Side-chain replacements in a minibinder against a cyclic nucleotide-binding protein

The target was a cyclic nucleotide-binding domain-containing protein from the FCB group.

Target sequence: MFQRLLPRRSLEILKICRPRSFSDREVLFEFGHKSTEMHILLSGALGVNATDGTRIAELFPITSVGEMGVIAGEPRTATVVAHNRASVFDLSKIKLEVLLKKYPDIGFLIYRNVIGLLSERLNNTN

Starting binder sequence: QHPNGFGALLLAAFPPEFKLIAKVHSELIEEFEKKNGHKATQDDMYEIHDKLVEKVEEIIDAQ

Structure prediction before any mutation:
């Protein structure tokens, strides 16, 4: 049996993560609050609610949430709530910034992906 | 259309690695809960995370 190879960079990200478990209906973060961390969803599900309580999206593993507010330095743009039991990794903005100074290649990959996604959105608005 | 598609930015950079990490993490949680007969608490999740880091480091070092 052949094992997968894990690059050292993924280990460095994992080391700065804080594991969290959320119960059904527990709030991860609320609209308008300061963005001090992002989350990586590993199991369970998350609901994304607009300010009027309308469910606008559901997130399933494996994904992240809240990273744009952390990267852009902006407040939370929605309320995120756990459905059933959810397991996440919390990644603090401050710890991420320290890591990116140590490993700029991680930052390059992340920002290139952001540029690609924004480019797709701009093309779709024409 | 504001999908939460931005939610995968780190995973888009490292998708095979995070899929494996998530699988091992789930297995460690399941093993813990089967052995102990209760759901992992937040304090238990810190212990499980330490084991996850050790396992991932072992996999990397074996290369």
């Amino acid at each position: 049996m052949f094992q997968r190879l894990l690059p050292r960079r993924s280990l460095e990200i994992l080391k700065i993560c804080r594991p969290r478990s959320f119960s059904d209906r527990e709030v991860l973060f609320e609209f308008g609050h300061k963005s001090t961390e992002m989350h990586i969803l590993l199991s369970g599900a998350l609901g994304v609610n607009a300010t009027d309580g309308t469910r606008i999206a559901e997130l399933f593993p494996i994904t992240s949430v809240g990273e744009m507010g952390v990267i852009a330095g902006e407040p939370r743009t929605a309320t995120v709530v756990a459905h059933n039991r959810a397991s996440v990794f919390d990644l603090s903005k401050i710890k991420l910034e320290v890591l990116l100074k140590k490993y700029p290649d991680i930052g390059f990959l992340i920002y290139r992906n952001v540029i690609g996604l924004l480019s797709e959105r701009l093309n779709n608005t024409n | 259309q504001h999908p939460n598609g931005f939610g995968a930015l780190l995973l888009a950079a490292f998708p095979p690695e995070f899929k494996l990490i998530a699988k091992v993490h789930s297995e460690l949680i399941e093993e813990f809960e089967k052995k102990n007969g209760h759901k992992a608490t937040q304090d238990d999740m810190y212990e499980i995370h330490d084991k996850l880091v050790e396992k991932v480091e072992e996999i990397i070092d074996a290369q």

All structures and changes in binding described here were computational predictions, not measurements.

The first step made the binder replacements Q1N, A8G, H25Q and V56I. In the N-terminal loop, Q1 had grazed target R121, and A8 target S64 and E67; H25 in helix 1 had rested on target L42 and F89, and V56 in helix 2 on target L6, L11 and L14. The modelled interaction became stronger, and this design became the reference. N1 made no lasting contact, but G8 formed backbone hydrogen bonds to target T63 and S64, Q25 hydrogen-bonded to target S87, and I56 kept the same leucine partners. A closer-fitting loop or fuller hydrophobic packing may have helped, although no replacement was isolated.

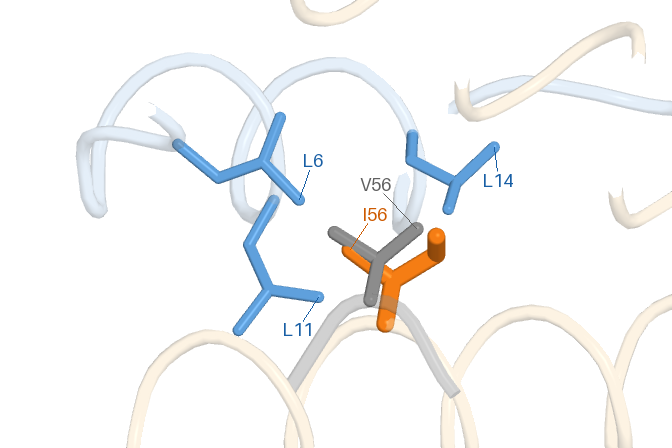
V56I beside target L6, L11 and L14, with the old side chain gray, the new one orange and target residues blue. Throughout, dashed lines are the polar contacts of just the one model drawn; the description keeps to bonds found in a majority of the models.

The second step combined N4F, G5S and K39R, all in binder loops. N4 and G5 had lacked stable partners, while K39 lay near the similarly charged target R85. The predicted effect was neutral, and the reference stayed. F4 and S5 only brushed the target, and R39 leaned against target R85 with the charge mismatch unresolved.

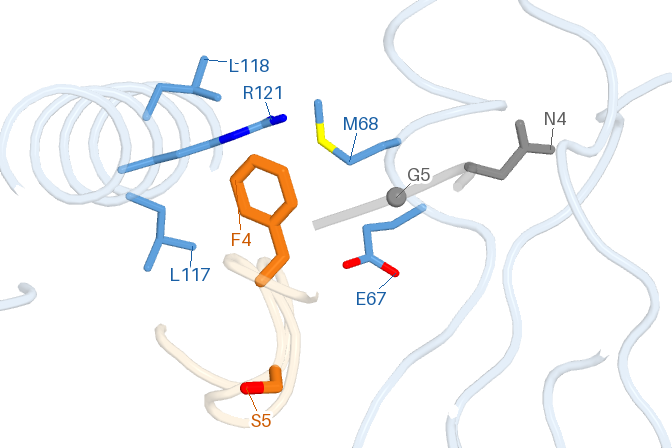
N4F and G5S with target E67, M68, L117, L118 and R121.

K39R was then tested alone, at the same position beside target R85. The modelled interaction was essentially unchanged. Arginine added contact with R85 but kept the positive charge, which may explain why nothing was gained.

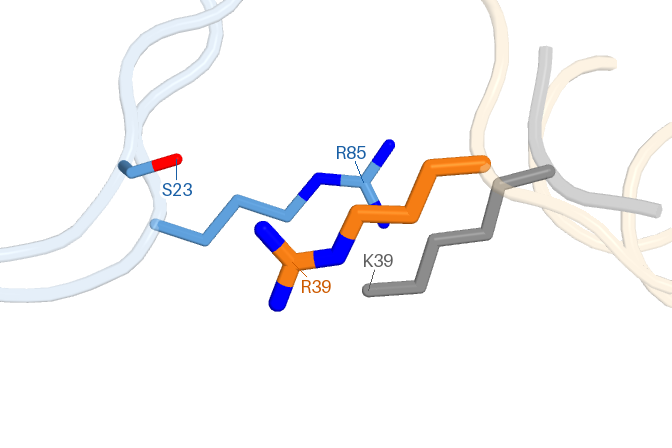
K39R with target S23 and R85.

N4F was likewise tested alone, replacing an asparagine with no regular partner. It was predicted neither to stabilize nor to destabilize the complex. The ring only skimmed target R121, apparently finding no pocket.

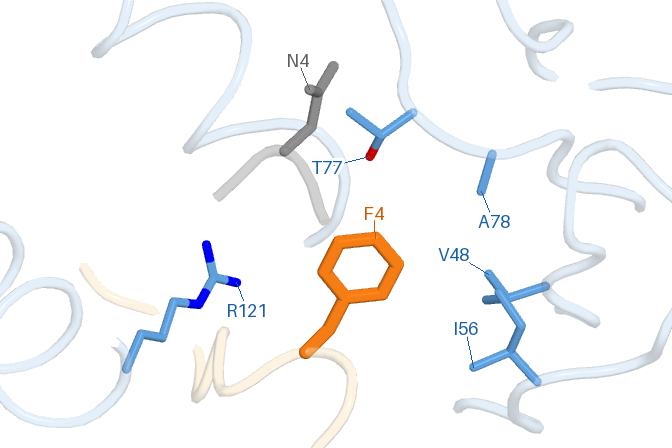
N4F with target V48, T77, A78 and R121.

The fifth step joined N4F with H2N, Q25E and E30A. Binder H2 had contacted target L59 and R121, Q25 had bonded to target S87, and N4 and E30 had been free. The predicted effect was negligible, so the reference was kept. N2 and F4 made only glancing contacts, A30 made none, and E25 lay against target F89. The lost hydrogen bonds seemed dispensable or were offset.

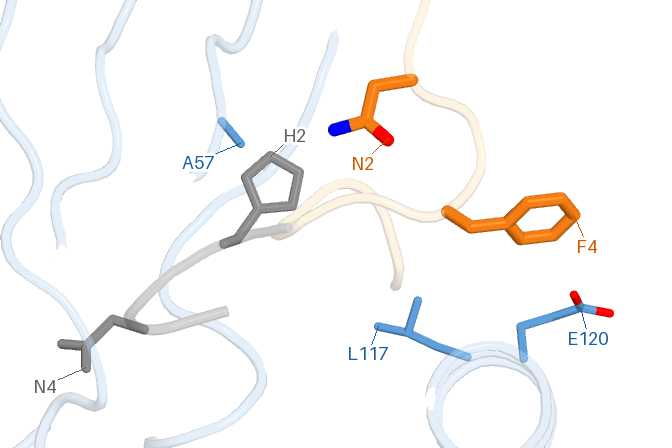
N4F and H2N with target A57, L117 and E120.

Next came P3F, A22R, Q25H and Y46F. Binder P3 had been unengaged, A22 had touched target L42, Q25 had bonded to target S87, and Y46 had covered target R18 and P19, hydrogen-bonding to the arginine. The modelled interaction held level. R22 bonded to the target L42 backbone, H25 met target F89, F46 kept the packing without the hydrogen bond, and F3 hardly engaged. Gains and losses may have cancelled.

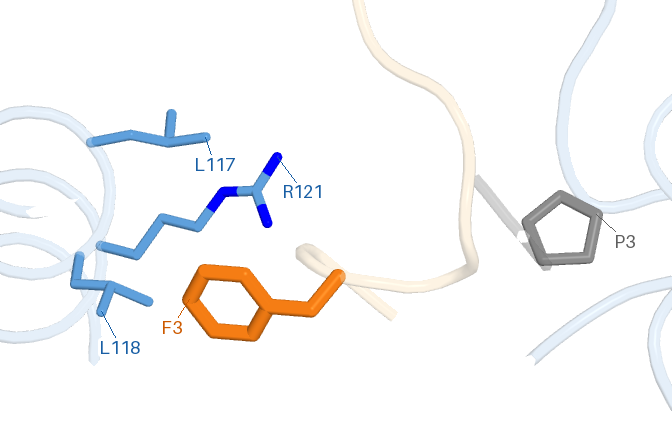
P3F with target L117, L118 and R121.

The seventh step introduced F6M, E17R, F18L and Q25M. Binder F6 had lain against target M68 and L117, E17 against target L6, P7 and S10, and F18 against target I13 and I40; Q25 had bonded to target S87. These replacements were predicted to destabilize the complex and were discarded. M6 lost target L117, L18 lost target I40, R17 lost target S10, and M25 moved onto target P19 and F89. Removing aromatic bulk, or adding positive charge near the target's arginine-rich N-terminal helix, could have been responsible.

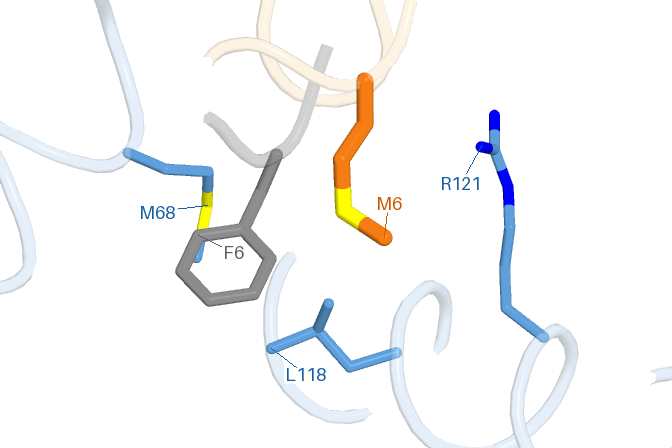
F6M with target M68, L118 and R121.

The eighth step combined K39R, Y46L and E54A. Binder K39 had neighbored target R85, Y46 had engaged target R18 and P19, and E54 had had no partner. The predicted effect was positive, and all three passed into the new reference. R39 now hydrogen-bonded to target S23, L46 retained only target P19, and A54 stayed clear of the interface. Because K39R alone had been neutral, the gain probably involved the helix 2 replacements, both of which suit a helix, but the contacts did not settle this.

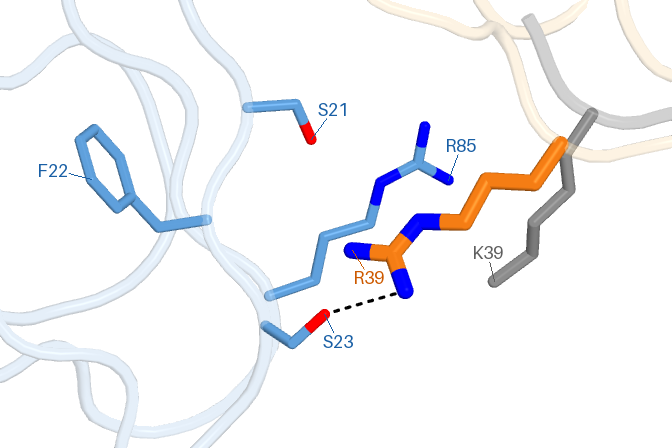
K39R with target S21, F22, S23 and R85.

G7H, L9T and L10S followed, around the start of helix 1. Binder G7 had lightly touched target T63, S64 and E67, L9 had contacted target E67, N113 and V114, and L10 target M38 and I110. The modelled interaction was about as strong as before, and the reference stood. S10 gave up the leucine's packing, but H7 reached target L117 and T9 hydrogen-bonded to target T63 and S64, perhaps in compensation.

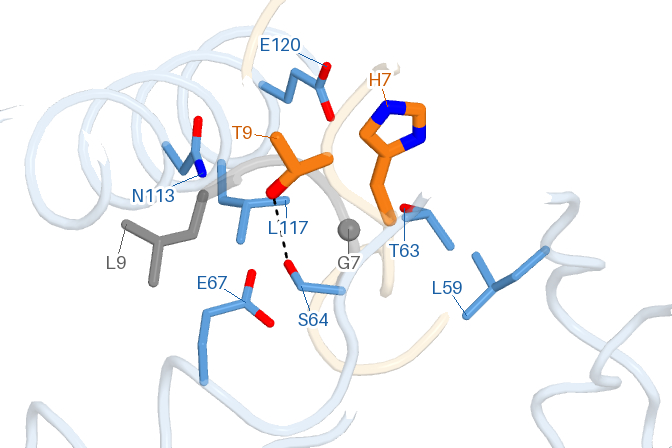
L9T and G7H with target T63, S64, E67, N113 and L117.

The tenth step made L11M, L46K and I60V. Binder L11 had sat against target I62 and T63, L46 against target P19, and I60 against target P7 and L11. The modelled interaction weakened, and the set was dropped. M11 kept its partners, K46 scarcely reached target P19, and V60 shifted to target L6 and R8. Placing lysine near target R18 or shortening the side chain at 60 may have been costly; neither was tested alone.

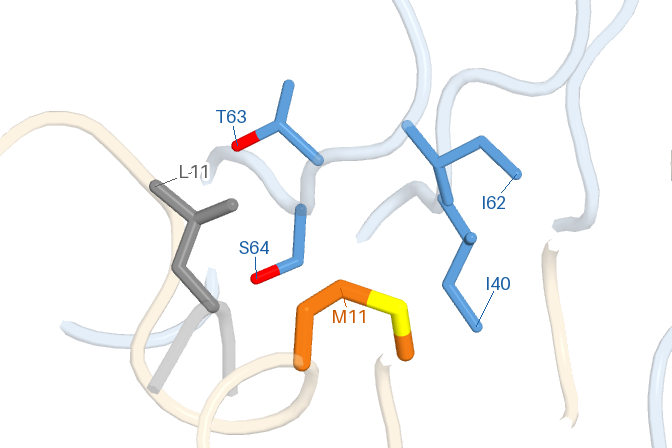
L11M with target I40, I62, T63 and S64.

H49W altered a helix 2 histidine that had hydrogen-bonded to the backbone of target L14 and C17 while nestling among target L14, P19 and F89. The predicted effect was strongly negative, and histidine was retained. Tryptophan kept those hydrophobic neighbors and added target K15, but lost the backbone bonds, and several other binder contacts disappeared. The site probably required a compact polar ring that the bulkier indole could not imitate.

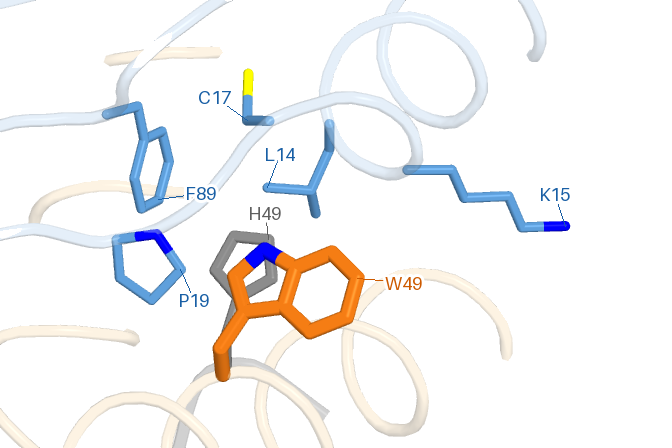
H49W with target L14, K15, C17, P19 and F89.

L46D replaced the binder leucine resting on target P19. Predicted stability hardly moved, so leucine remained. Aspartate formed a salt bridge with target R18, which plausibly balanced the lost packing.

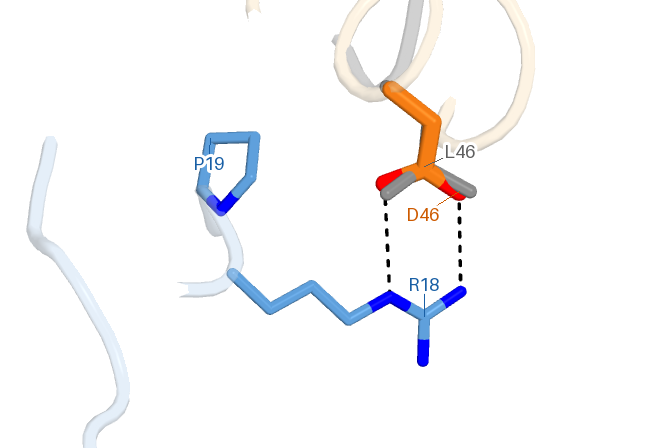
L46D with target R18 and P19.

P15R changed a helix 1 proline that had made no persistent contact. This replacement was predicted to stabilize the complex and entered the reference. R15 hydrogen-bonded to the backbone of target I62, and neighboring binder F14 gained target L6, S10 and I106. Both the new bond and release from proline's backbone constraint may have contributed.

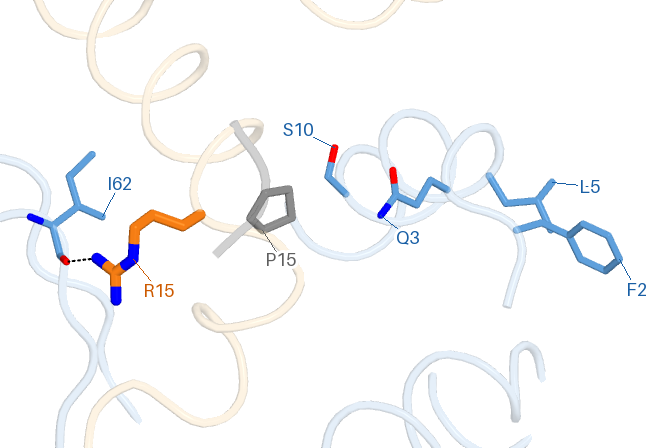
P15R with target F2, Q3, L5, S10 and I62.

The fourteenth step comprised H2Q, N4H, I21N and E57Q. In the updated reference, binder H2 was unengaged, N4 contacted target F29 and T77, I21 target L14 and F89, and E57 target L11. No clear change was predicted, and none was adopted. Q2 and H4 lacked partners, N21 kept only target L14, and Q57 kept target L11. Binder F6 found target L96, L100 and I110, suggesting that loop rearrangement offset the losses.

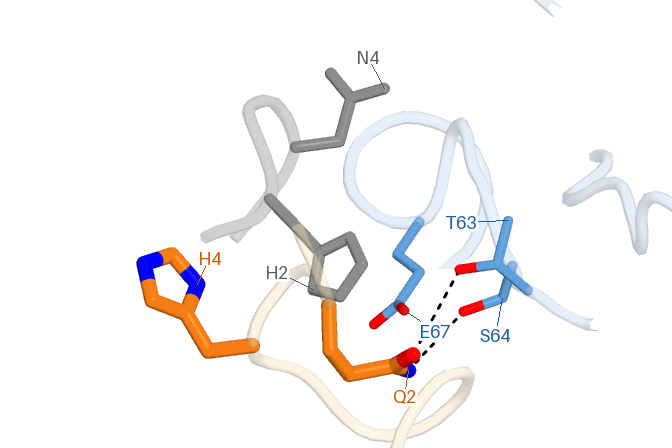
N4H and H2Q with target T63, S64 and E67.

L9K replaced a binder leucine that had touched target E67, M68, N113, V114 and L117. The modelled interaction grew neither stronger nor weaker. Lysine kept target L117 and the backbone bond to target N113 and added a salt bridge to target E120, apparently an even trade for the lost packing.

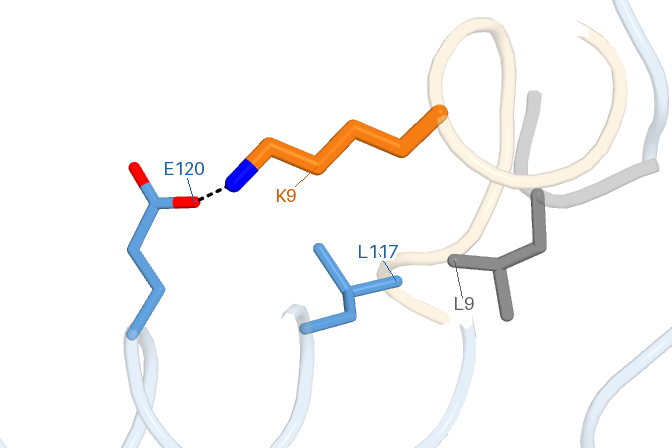
L9K with target L117 and E120.

P3M, N4W and I21Y were tried together. Binder P3 had rested on target V48 and A57, N4 had engaged target F29 and T77, and I21 target L14 and F89. The predicted effect was again neutral. Y21 added hydrogen bonds to target S10 and L11, while M3 kept only target A57 and W4 merely grazed target R121, so the changes may have cancelled.

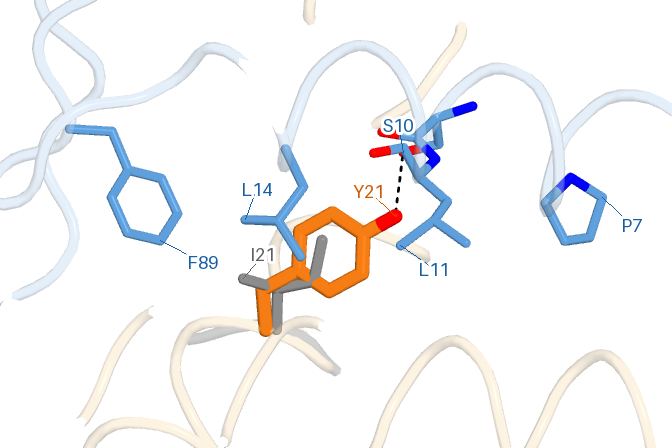
I21Y with target P7, S10, L11, L14 and F89.

I29Y enlarged a helix 1 residue that had lain loosely near target R85 and S87. The modelled interaction stayed much the same, leaving the reference in place. Tyrosine was similarly peripheral, and the binder's Q25 hydrogen bond and E33 salt bridge lapsed, suggesting that neither was essential.

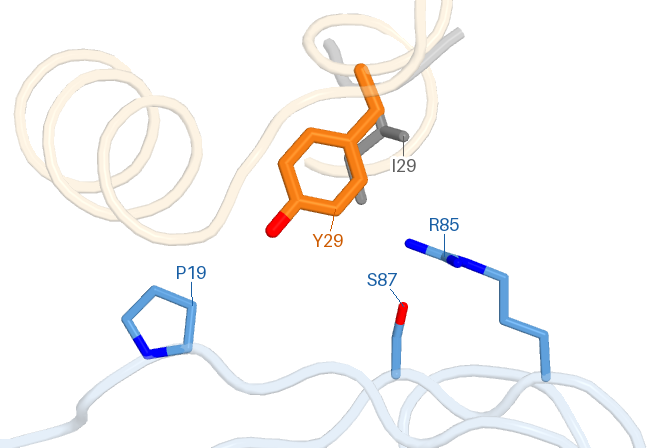
I29Y with target P19, R85 and S87.

The best design was therefore the reference established by P15R, which also carried Q1N, A8G, H25Q, K39R, Y46L, E54A and V56I. Its interface was predicted with confidence, and its modelled interaction was far stronger than that of the starting binder.

Final binder sequence: NHPNGFGGLLLAAFRPEFKLIAKVQSELIEEFEKKNGHRATQDDMLEIHDKLVAKIEEIIDAQ

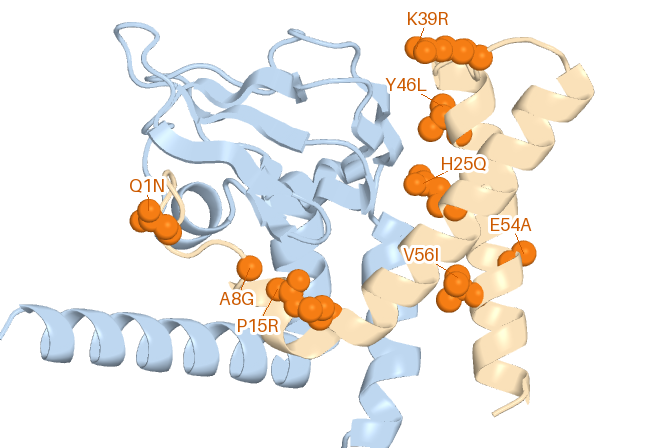
The final complex, with the target pale blue, the binder pale orange and side chains differing from the start as orange spheres.

Overall, the predictions favored a hydrophobic interface secured by hydrogen bonds to the target backbone. The clearest preferences were histidine at binder position 49, bonding to target L14 and C17, and arginine rather than proline at 15, reaching target I62. The favored design also placed aromatic rings at binder 6, 14 and 18, against target M68 and L117, I13 and I106, and I40 and F89 respectively, and branched aliphatic residues at 56 and 60, against the target's N-terminal helix. Binder position 9 accepted leucine or lysine, and 46 leucine or aspartate, while larger side chains at 3, 4 and 29 brought no evident benefit. The predictions argued most firmly against tryptophan at 49 and, on the weaker evidence of combined replacements, against shrinking 6, 18 or 60 or placing positive charge at 17 or 46.